The starting design is a 68-residue helical minibinder aimed at an MBL fold metallo-hydrolase from Ruminococcus. Its first two helices lie across a patch of the target made largely of loops.

Target sequence: MEITKIMLGELASNCYVQPVGNGKCVVVDIGGDAPVLFRRLGMLGLEPAAILLTHGHYDHIAGVEQVREKYDIPVYVHTLDAHMLTDGHANLGDWISTQPFQPVQAWETVEDGDTLQFGDSTFTVLHTPGHTSGSVCWRSDDVLYTGDTLFRMSRGRTDFPDGDDAKMLESFRKLKALEGEYRVLPGHNEESTLSFEKAHNPTMRGL

Starting design: EELSEEERADREEQRRRQRRLVRHFMRQRDYERLREIGKRLFPGEVPPGQEFTDEEIEEVLLEIVDPQ

The two are predicted to dock like this:
Amino acid sequence: MEITKIMLGELASNCYVQPVGNGKCVVVDIGGDAPVLFRRLGMLGLEPAAILLTHGHYDHIAGVEQVREKYDIPVYVHTLDAHMLTDGHANLGDWISTQPFQPVQAWETVEDGDTLQFGDSTFTVLHTPGHTSGSVCWRSDDVLYTGDTLFRMSRGRTDFPDGDDAKMLESFRKLKALEGEYRVLPGHNEESTLSFEKAHNPTMRGL
Amino acid sequence: EELSEEERADREEQRRRQRRLVRHFMRQRDYERLREIGKRLFPGEVPPGQEFTDEEIEEVLLEIVDPQ
Repeated sequence: MEITKIMLGELASNCYVQPVGNGKCVVVDIGGDAPVLFRRLGMLGLEPAAILLTHGHYDHIAGVEQVREKYDIPVYVHTLDAHMLTDGHANLGDWISTQPFQPVQAWETVEDGDTLQFGDSTFTVLHTPGHTSGSVCWRSDDVLYTGDTLFRMSRGRTDFPDGDDAKMLESFRKLKALEGEYRVLPGHNEESTLSFEKAHNPTMRGL
Repeated sequence: EELSEEERADREEQRRRQRRLVRHFMRQRDYERLREIGKRLFPGEVPPGQEFTDEEIEEVLLEIVDPQ
């Protein structure tokens, strides 16, 4: 199964397209540039069944409403970040973006441990607060979408509104305790593996 | 640490979008947003906890996004 990474939006956040069988896919984070995503989905021959969000900051959600409306599909976000989908102040878009934020019109909330099934793939929520209170990692088989919690050799900032350094460290302990091997697909920059991050990541190694 | 050609191209595109964003708010003299951008996009170059004047944050971000 080949996962496609697309850098989208004003801050080039990573959008991931995971095929789930029968010409369907799940899309993780959409930072903007919905027409670019439409073209890539067409070239891949894939139709999205759902949008999964790692957290509610505008640079990961700015393209969500255009995609949701076009395909009439559900959007999933952790309960604690759901308010950011309609609030450009809370999602930082009013402060950072050059464009007006387009509110998301419909969503479903998730909590730690929830599972979703799309085609042949199961997606499990791991609540990993710290960057935002509602930050999650999505786990699907041996893939871990880490948003802005875990980066290759780094971590997300915790000094924005709704950030919490102590919770970030707890979240890193939670990720360190996971058994098995995972591809780490972060919200920004390059992918890595969980074993690499356990061995080398300055934050994770120190725990 | 060595990036592939594809990873290097992705980093170049990312940097180009970041420069566009910074220049947009510099033209508007929106220093509050420039401080937020510095904190979010350039944490290694704009240390957290450092308070910058309007001139200082502009100068720091210019060095980052338009090096000579």

Binder helix 1 runs from the target's E190, past K5 and M7, to T98. Helix 2 sits beside the target's hydrophobic W95, I96 and F160. Every structure and every effect on binding described here is computed, not measured. Each variant is built on the best design so far, the incumbent, and compared with it. Edits always name binder residues.

The first variant, L41W, enlarges a helix 2 leucine that rests against target L11. It is predicted to diminish binding. No reliable pose emerges, so it is only a guess that tryptophan is too bulky here.

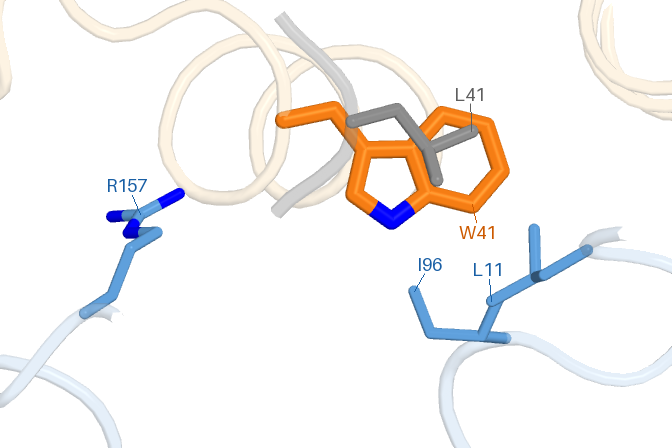
L41W near target L11, I96 and R157, with the old side chain gray, the new one orange and target residues blue. Throughout, dashed lines are the polar contacts of just the one model drawn; the text goes by what most predictions agree on, which may be fewer bonds.

R17H+H24F+F25W+K39E spans both helices. Binder R17 forms a salt bridge with target D33 and a hydrogen bond to the G9 backbone, while H24 and F25 touch target T98 and K39 meets target R157. The variant underperforms in silico and cannot be placed with confidence. Histidine lacks arginine's reach and dependable charge, but any of these edits could be responsible.

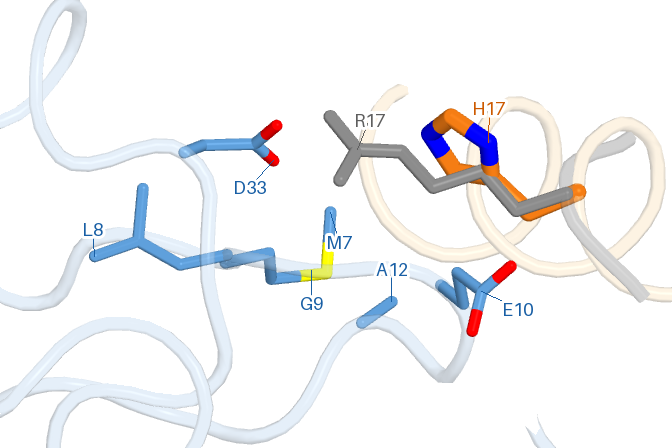
R17H laid onto the earlier pose, near target G9, A12 and D33.

In F25L+R40Y, the phenylalanine being replaced touches target I96 and T98, and the arginine pairs with target D59 amid H57, I96 and F160. Predicted binding diminishes. With no dependable pose, the two effects cannot be separated.

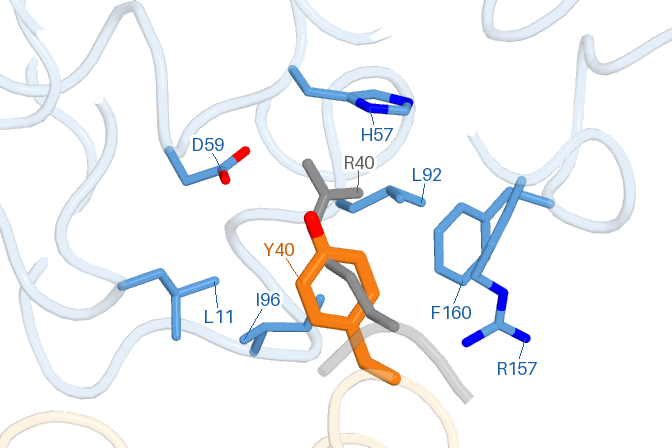
R40Y among target H57, D59, I96 and F160.

L3K+F25I changes the same phenylalanine and a leucine lying against target E190. This pair underperforms the incumbent in silico, and its placement is uncertain. Isoleucine's branching may fit the helix poorly, though the lysine could equally be the cause.

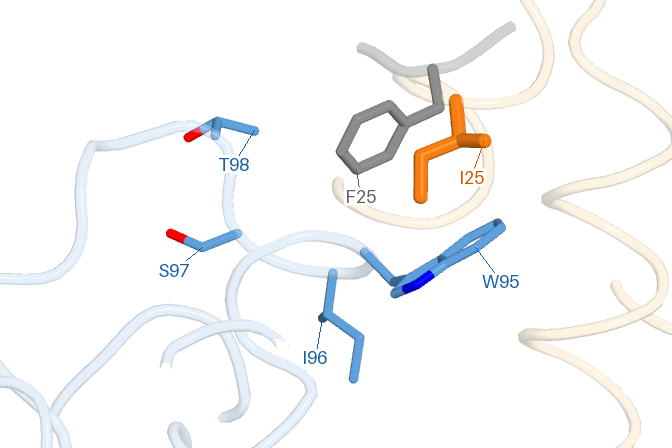
F25I beside target W95, I96, S97 and T98.

L21Q+E32L makes the contact with target L11 polar and the contact with target W95 hydrophobic. The exchange is predicted to diminish binding, so the starting design remains the incumbent. The pose is unresolved, but losing a greasy partner for target L11 is one plausible cost.

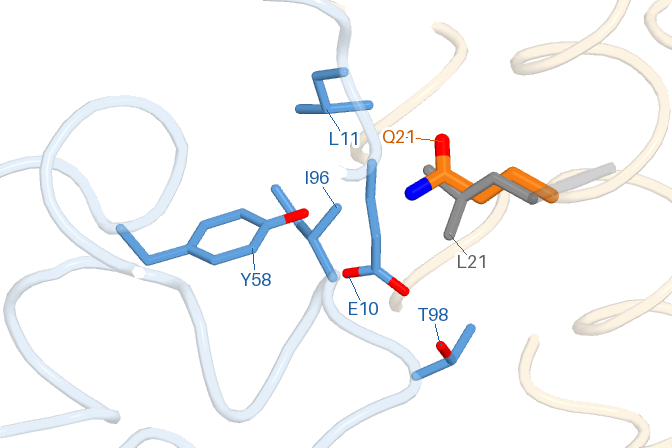
L21Q laid onto the earlier pose, near target E10, L11 and T98.

E1Q+Q18N+R40Y+Q68M alters three residues with no steady target contact, plus the arginine that pairs with target D59. It outperforms in silico and becomes the incumbent. Y40 nestles among target L11, L92, I96 and F160 and hydrogen-bonds to D59. Binder Q1 and N18 only graze the target, M68 finds no steady partner, and Q14 moves its hydrogen bonding from target N189 to H188 and the L11 backbone.

Tyrosine plausibly suits this site because its ring meets hydrophobic walls while its hydroxyl can satisfy a polar group. Yet R40Y also appeared in a losing pair, so it cannot take the credit alone.

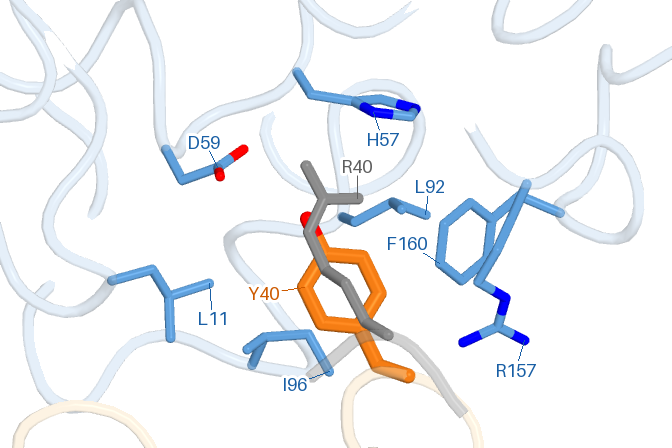
R40Y with target L11, D59, L92, I96 and F160.

E13Y+R17L replaces a glutamate touching target M7 and the arginine that links target G9 and D33. Predicted binding diminishes sharply, with no trustworthy pose. Leucine can make neither of that arginine's polar bonds, a likely cost, although the tyrosine may contribute.

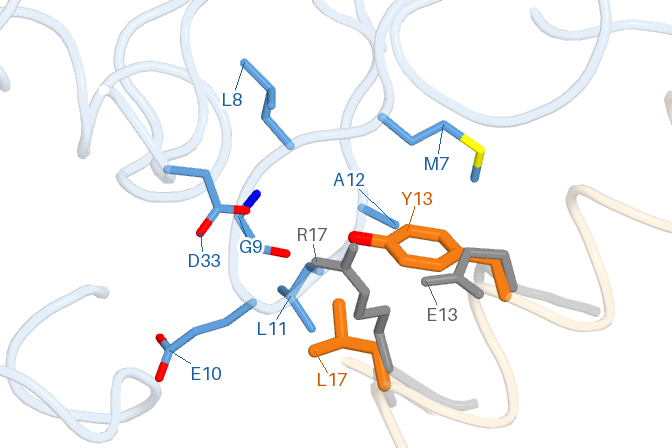
R17L and E13Y laid onto the earlier pose, near target M7, G9 and D33.

E7D shortens a helix 1 side chain that lies against target E190. Predicted binding is essentially unchanged, and the incumbent stays. Aspartate keeps both the charge and the contact, suggesting that the extra length matters little.

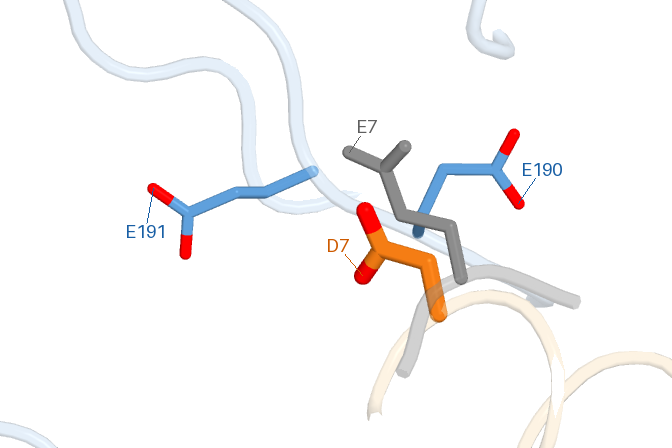
E7D beside target E190 and E191.

E36A+Y40R trims a glutamate touching target W95 and restores arginine where tyrosine meets target L92, I96 and F160. The variant underperforms badly in silico and has no clear pose. That fits a useful role for Y40 in this background, but E36A clouds the comparison.

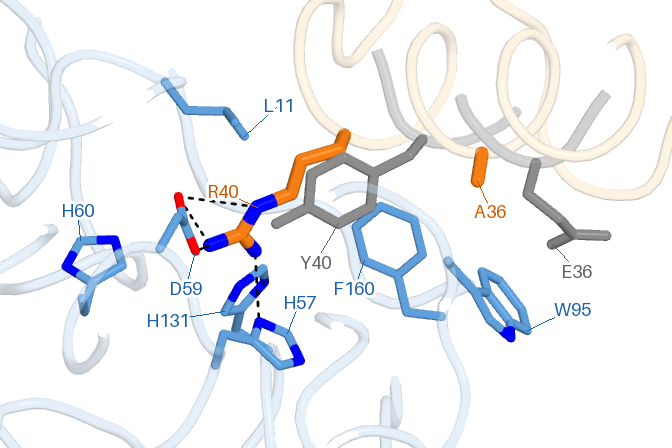
Y40R and E36A with target H57, D59, W95 and F160.

E7D+F25L combines the shortening beside target E190 with removal of the ring against target I96 and T98. The pair is predicted to boost binding and is carried forward. The pose shifts: L25 keeps target I96, binder L21 reaches target L11, and binder I37 and Y40 settle against target W95. Some contacts go, including binder K39's backbone bond to target R157.

Since E7D alone was neutral, F25L is the likelier driver, perhaps because a smaller side chain lets the helices reseat. Its earlier loss alongside R40Y suggests that the benefit depends on the surrounding sequence.

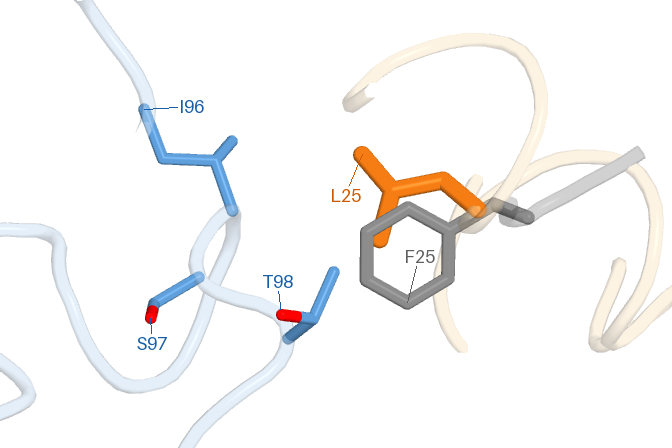
F25L beside target I96, S97 and T98.

E13M+Q14T+L41V+M68F reaches across the interface. E13 touches target M7, Q14 bonds to target L11 and H188, L41 meets target L92, F160 and P161, and M68 now lies against target F151 and S154. Binding is predicted to diminish greatly. No reliable pose shows why, though threonine and valine are both shorter and less comfortable in helices than the residues they replace.

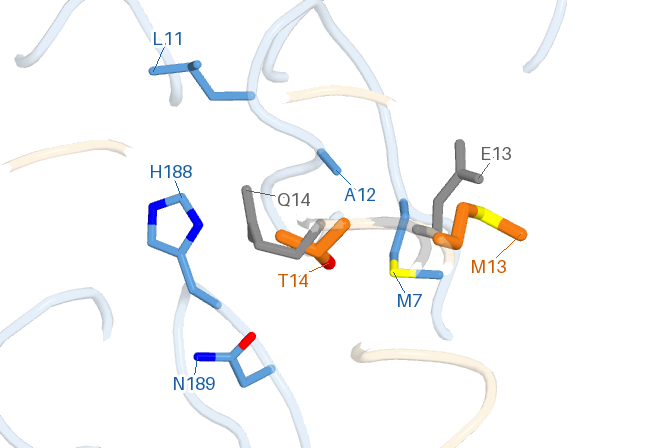
Q14T and E13M near target M7, L11, H188 and N189.

G38L+E63Q changes a helix 2 glycine with no steady target contact and a helix 3 glutamate whose backbone bonds to target R157. It outperforms the incumbent in silico, and both edits stay. The contacts are unchanged and do not explain the gain. Leucine may steady the helix better than flexible glycine, but neither edit is tested alone.

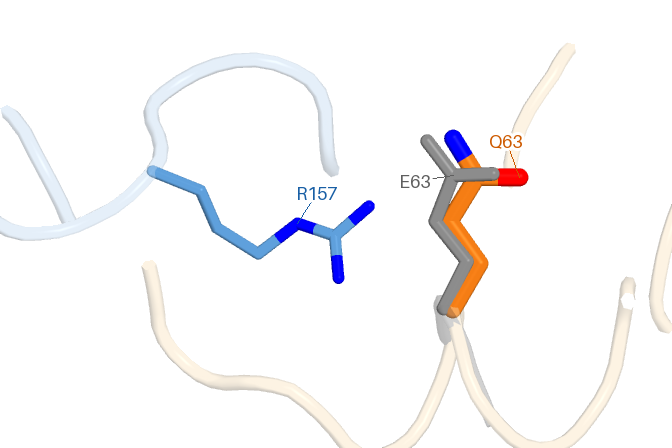
E63Q beside target R157.

E36R+D66E reverses a charge that just brushes target W95 and lengthens a tail residue whose backbone bonds to target R157. Predicted binding diminishes steeply, and the binder's position becomes uncertain. Either the new charge or a disturbed tail could be at fault.

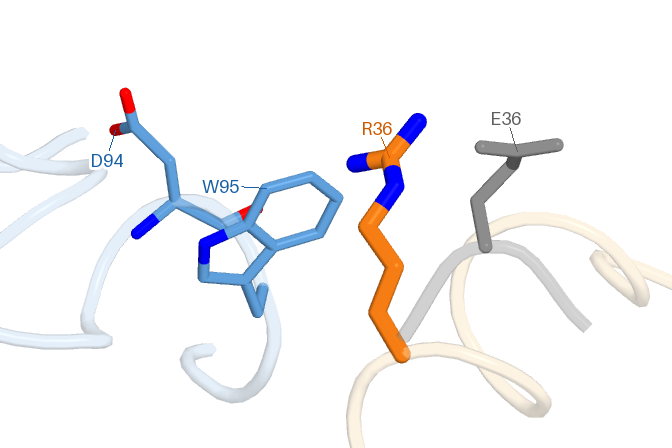
E36R laid onto the earlier pose, near target D94 and W95.

L3K+D10L replaces a leucine touching target R152 and E190, and an aspartate that forms a salt bridge with target K5. In silico, it underperforms by a wide margin, without a settled pose. Removing that ion pair may hurt, as may bringing lysine close to the target's positive R152.

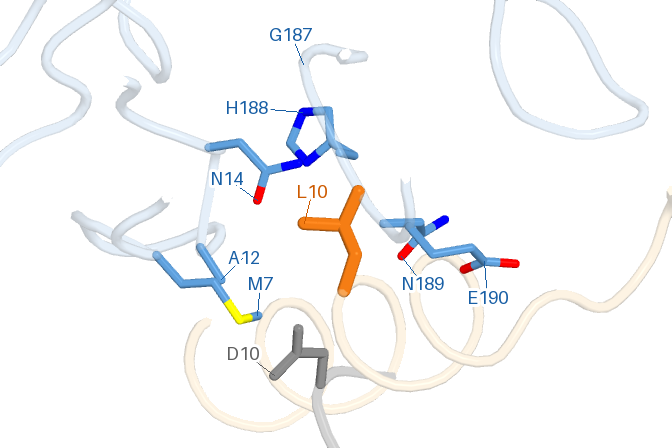
D10L laid onto the earlier pose, near target M7, N189 and E190.

Q1E+D7E+H24R+Q63E undoes three accepted edits and changes the histidine against target T98. Q1 touches target R152 and F196, D7 meets target E190, and Q63 bonds through its backbone to target R157. The combination is predicted to diminish binding severely. No dependable pose is available to apportion the blame.

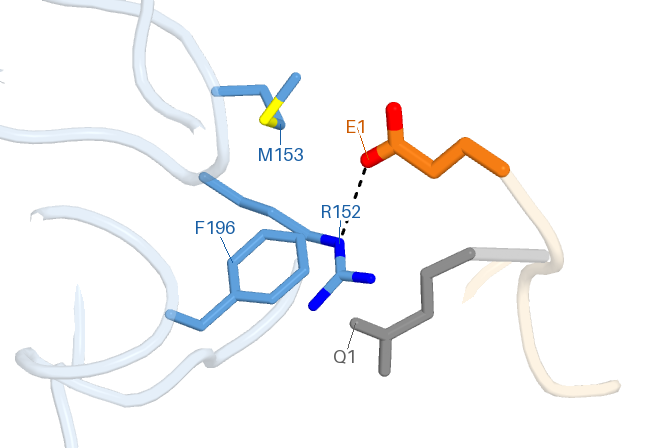
Q1E near target R152, M153 and F196.

H24E changes only that histidine beside target T98. It is predicted to boost binding and joins the incumbent. E24 still touches the threonine, and binder L21, L25 and Q28 now do too, although some contacts with target W95, I96 and F160 are lost. No new salt bridge appears, so the gain may come from helix 1 seating more closely on this loop.

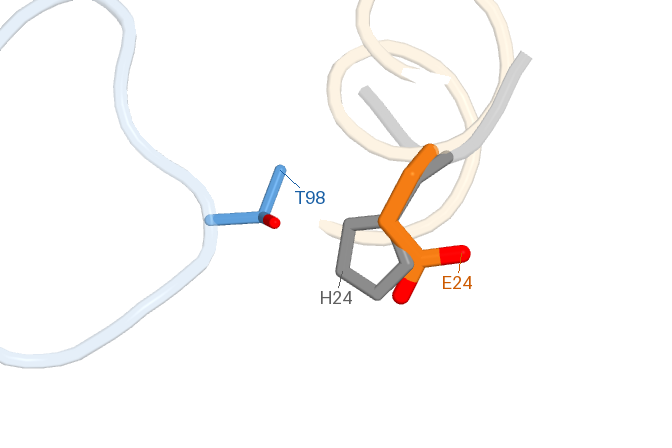
H24E beside target T98.

Q1D replaces the glutamine that leans on target F196 and bonds through its backbone to target R152. The variant underperforms in silico. Aspartate gains a salt bridge with R152 but gives up F196, and binder Y40 loses a hydrogen bond it had acquired to target H89. An ion pair at a flexible chain end may be too weak to repay those losses.

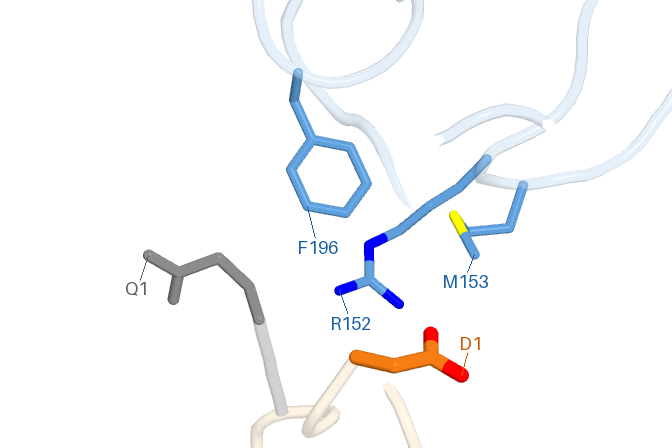
Q1D near target R152, M153 and F196.

L25Y+D66A enlarges the leucine against target I96 and T98 and trims the aspartate whose backbone bonds to target R157. Predicted binding diminishes markedly. Y25 hydrogen-bonds to the target backbone at I96 and S97, but A66 only skims target R157, and binder Q28, R29 and R33 lose contacts with target T98, S97 and W95, respectively. The larger ring may displace its neighbors, the tail may loosen, or both.

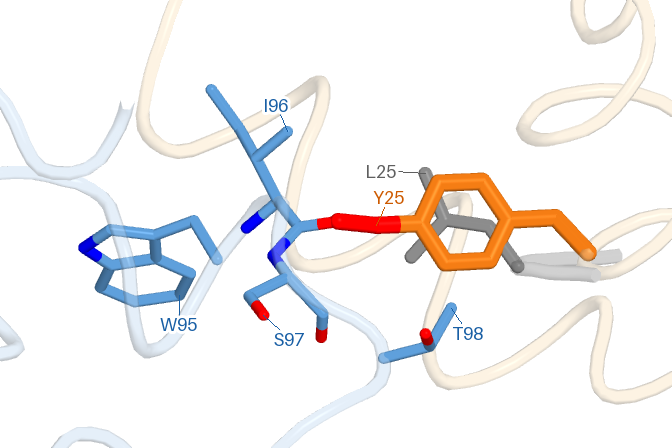
L25Y beside target W95, I96, S97 and T98.

The best design overall carries E1Q+E7D+Q18N+H24E+F25L+G38L+R40Y+E63Q+Q68M. It far outperforms the starting design in silico, and its interface is predicted with confidence.

Final design: QELSEEDRADREEQRRRNRRLVRELMRQRDYERLREILKYLFPGEVPPGQEFTDEEIEEVLLQIVDPM

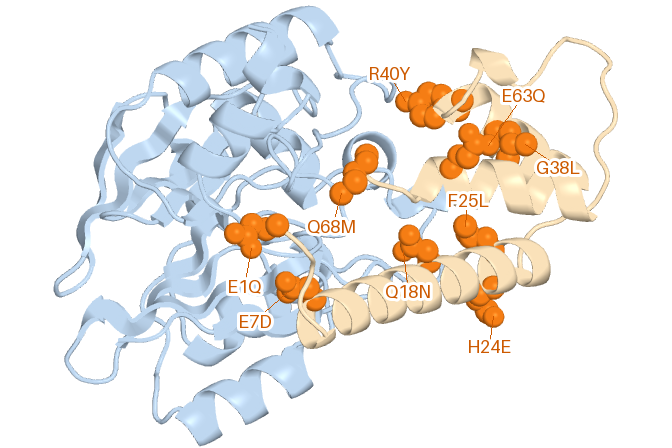
The final complex, with the target pale blue, the binder pale orange and side chains that differ from the start as orange spheres.

For this target, the predictions favor a binder with a polar stretch on helix 1: D10 for target K5, R11 for target E190, Q14 for target H188 and the L11 backbone, and R17 for target D33 and G9. Farther along, they favor leucines at binder positions 21 and 25 and glutamate at 24, gathered around target T98. H24E is the one gain made by a single edit.

On helix 2, the favored residues are hydrophobic or aromatic. Binder I37, Y40 and L41 cover target L92, W95, F160 and P161, with the tyrosine also hydrogen-bonding to target H89. The ends take part too. Uncharged Q1 and L3 sit by target R152, the binder backbone at 63, 64, 66 and 67 holds target R157, and P67 and M68 cover target F151.

The predictions disfavor tryptophan at binder position 41 and aspartate at 1. With less certainty, because the edits came in groups, they also discourage lysine at 3, removing the polar bonds at 10, 14 and 17, large rings at 25, and changes at 36 or 66. A new salt bridge or hydrogen bond is no guarantee of better predicted binding when existing contacts are lost along with it.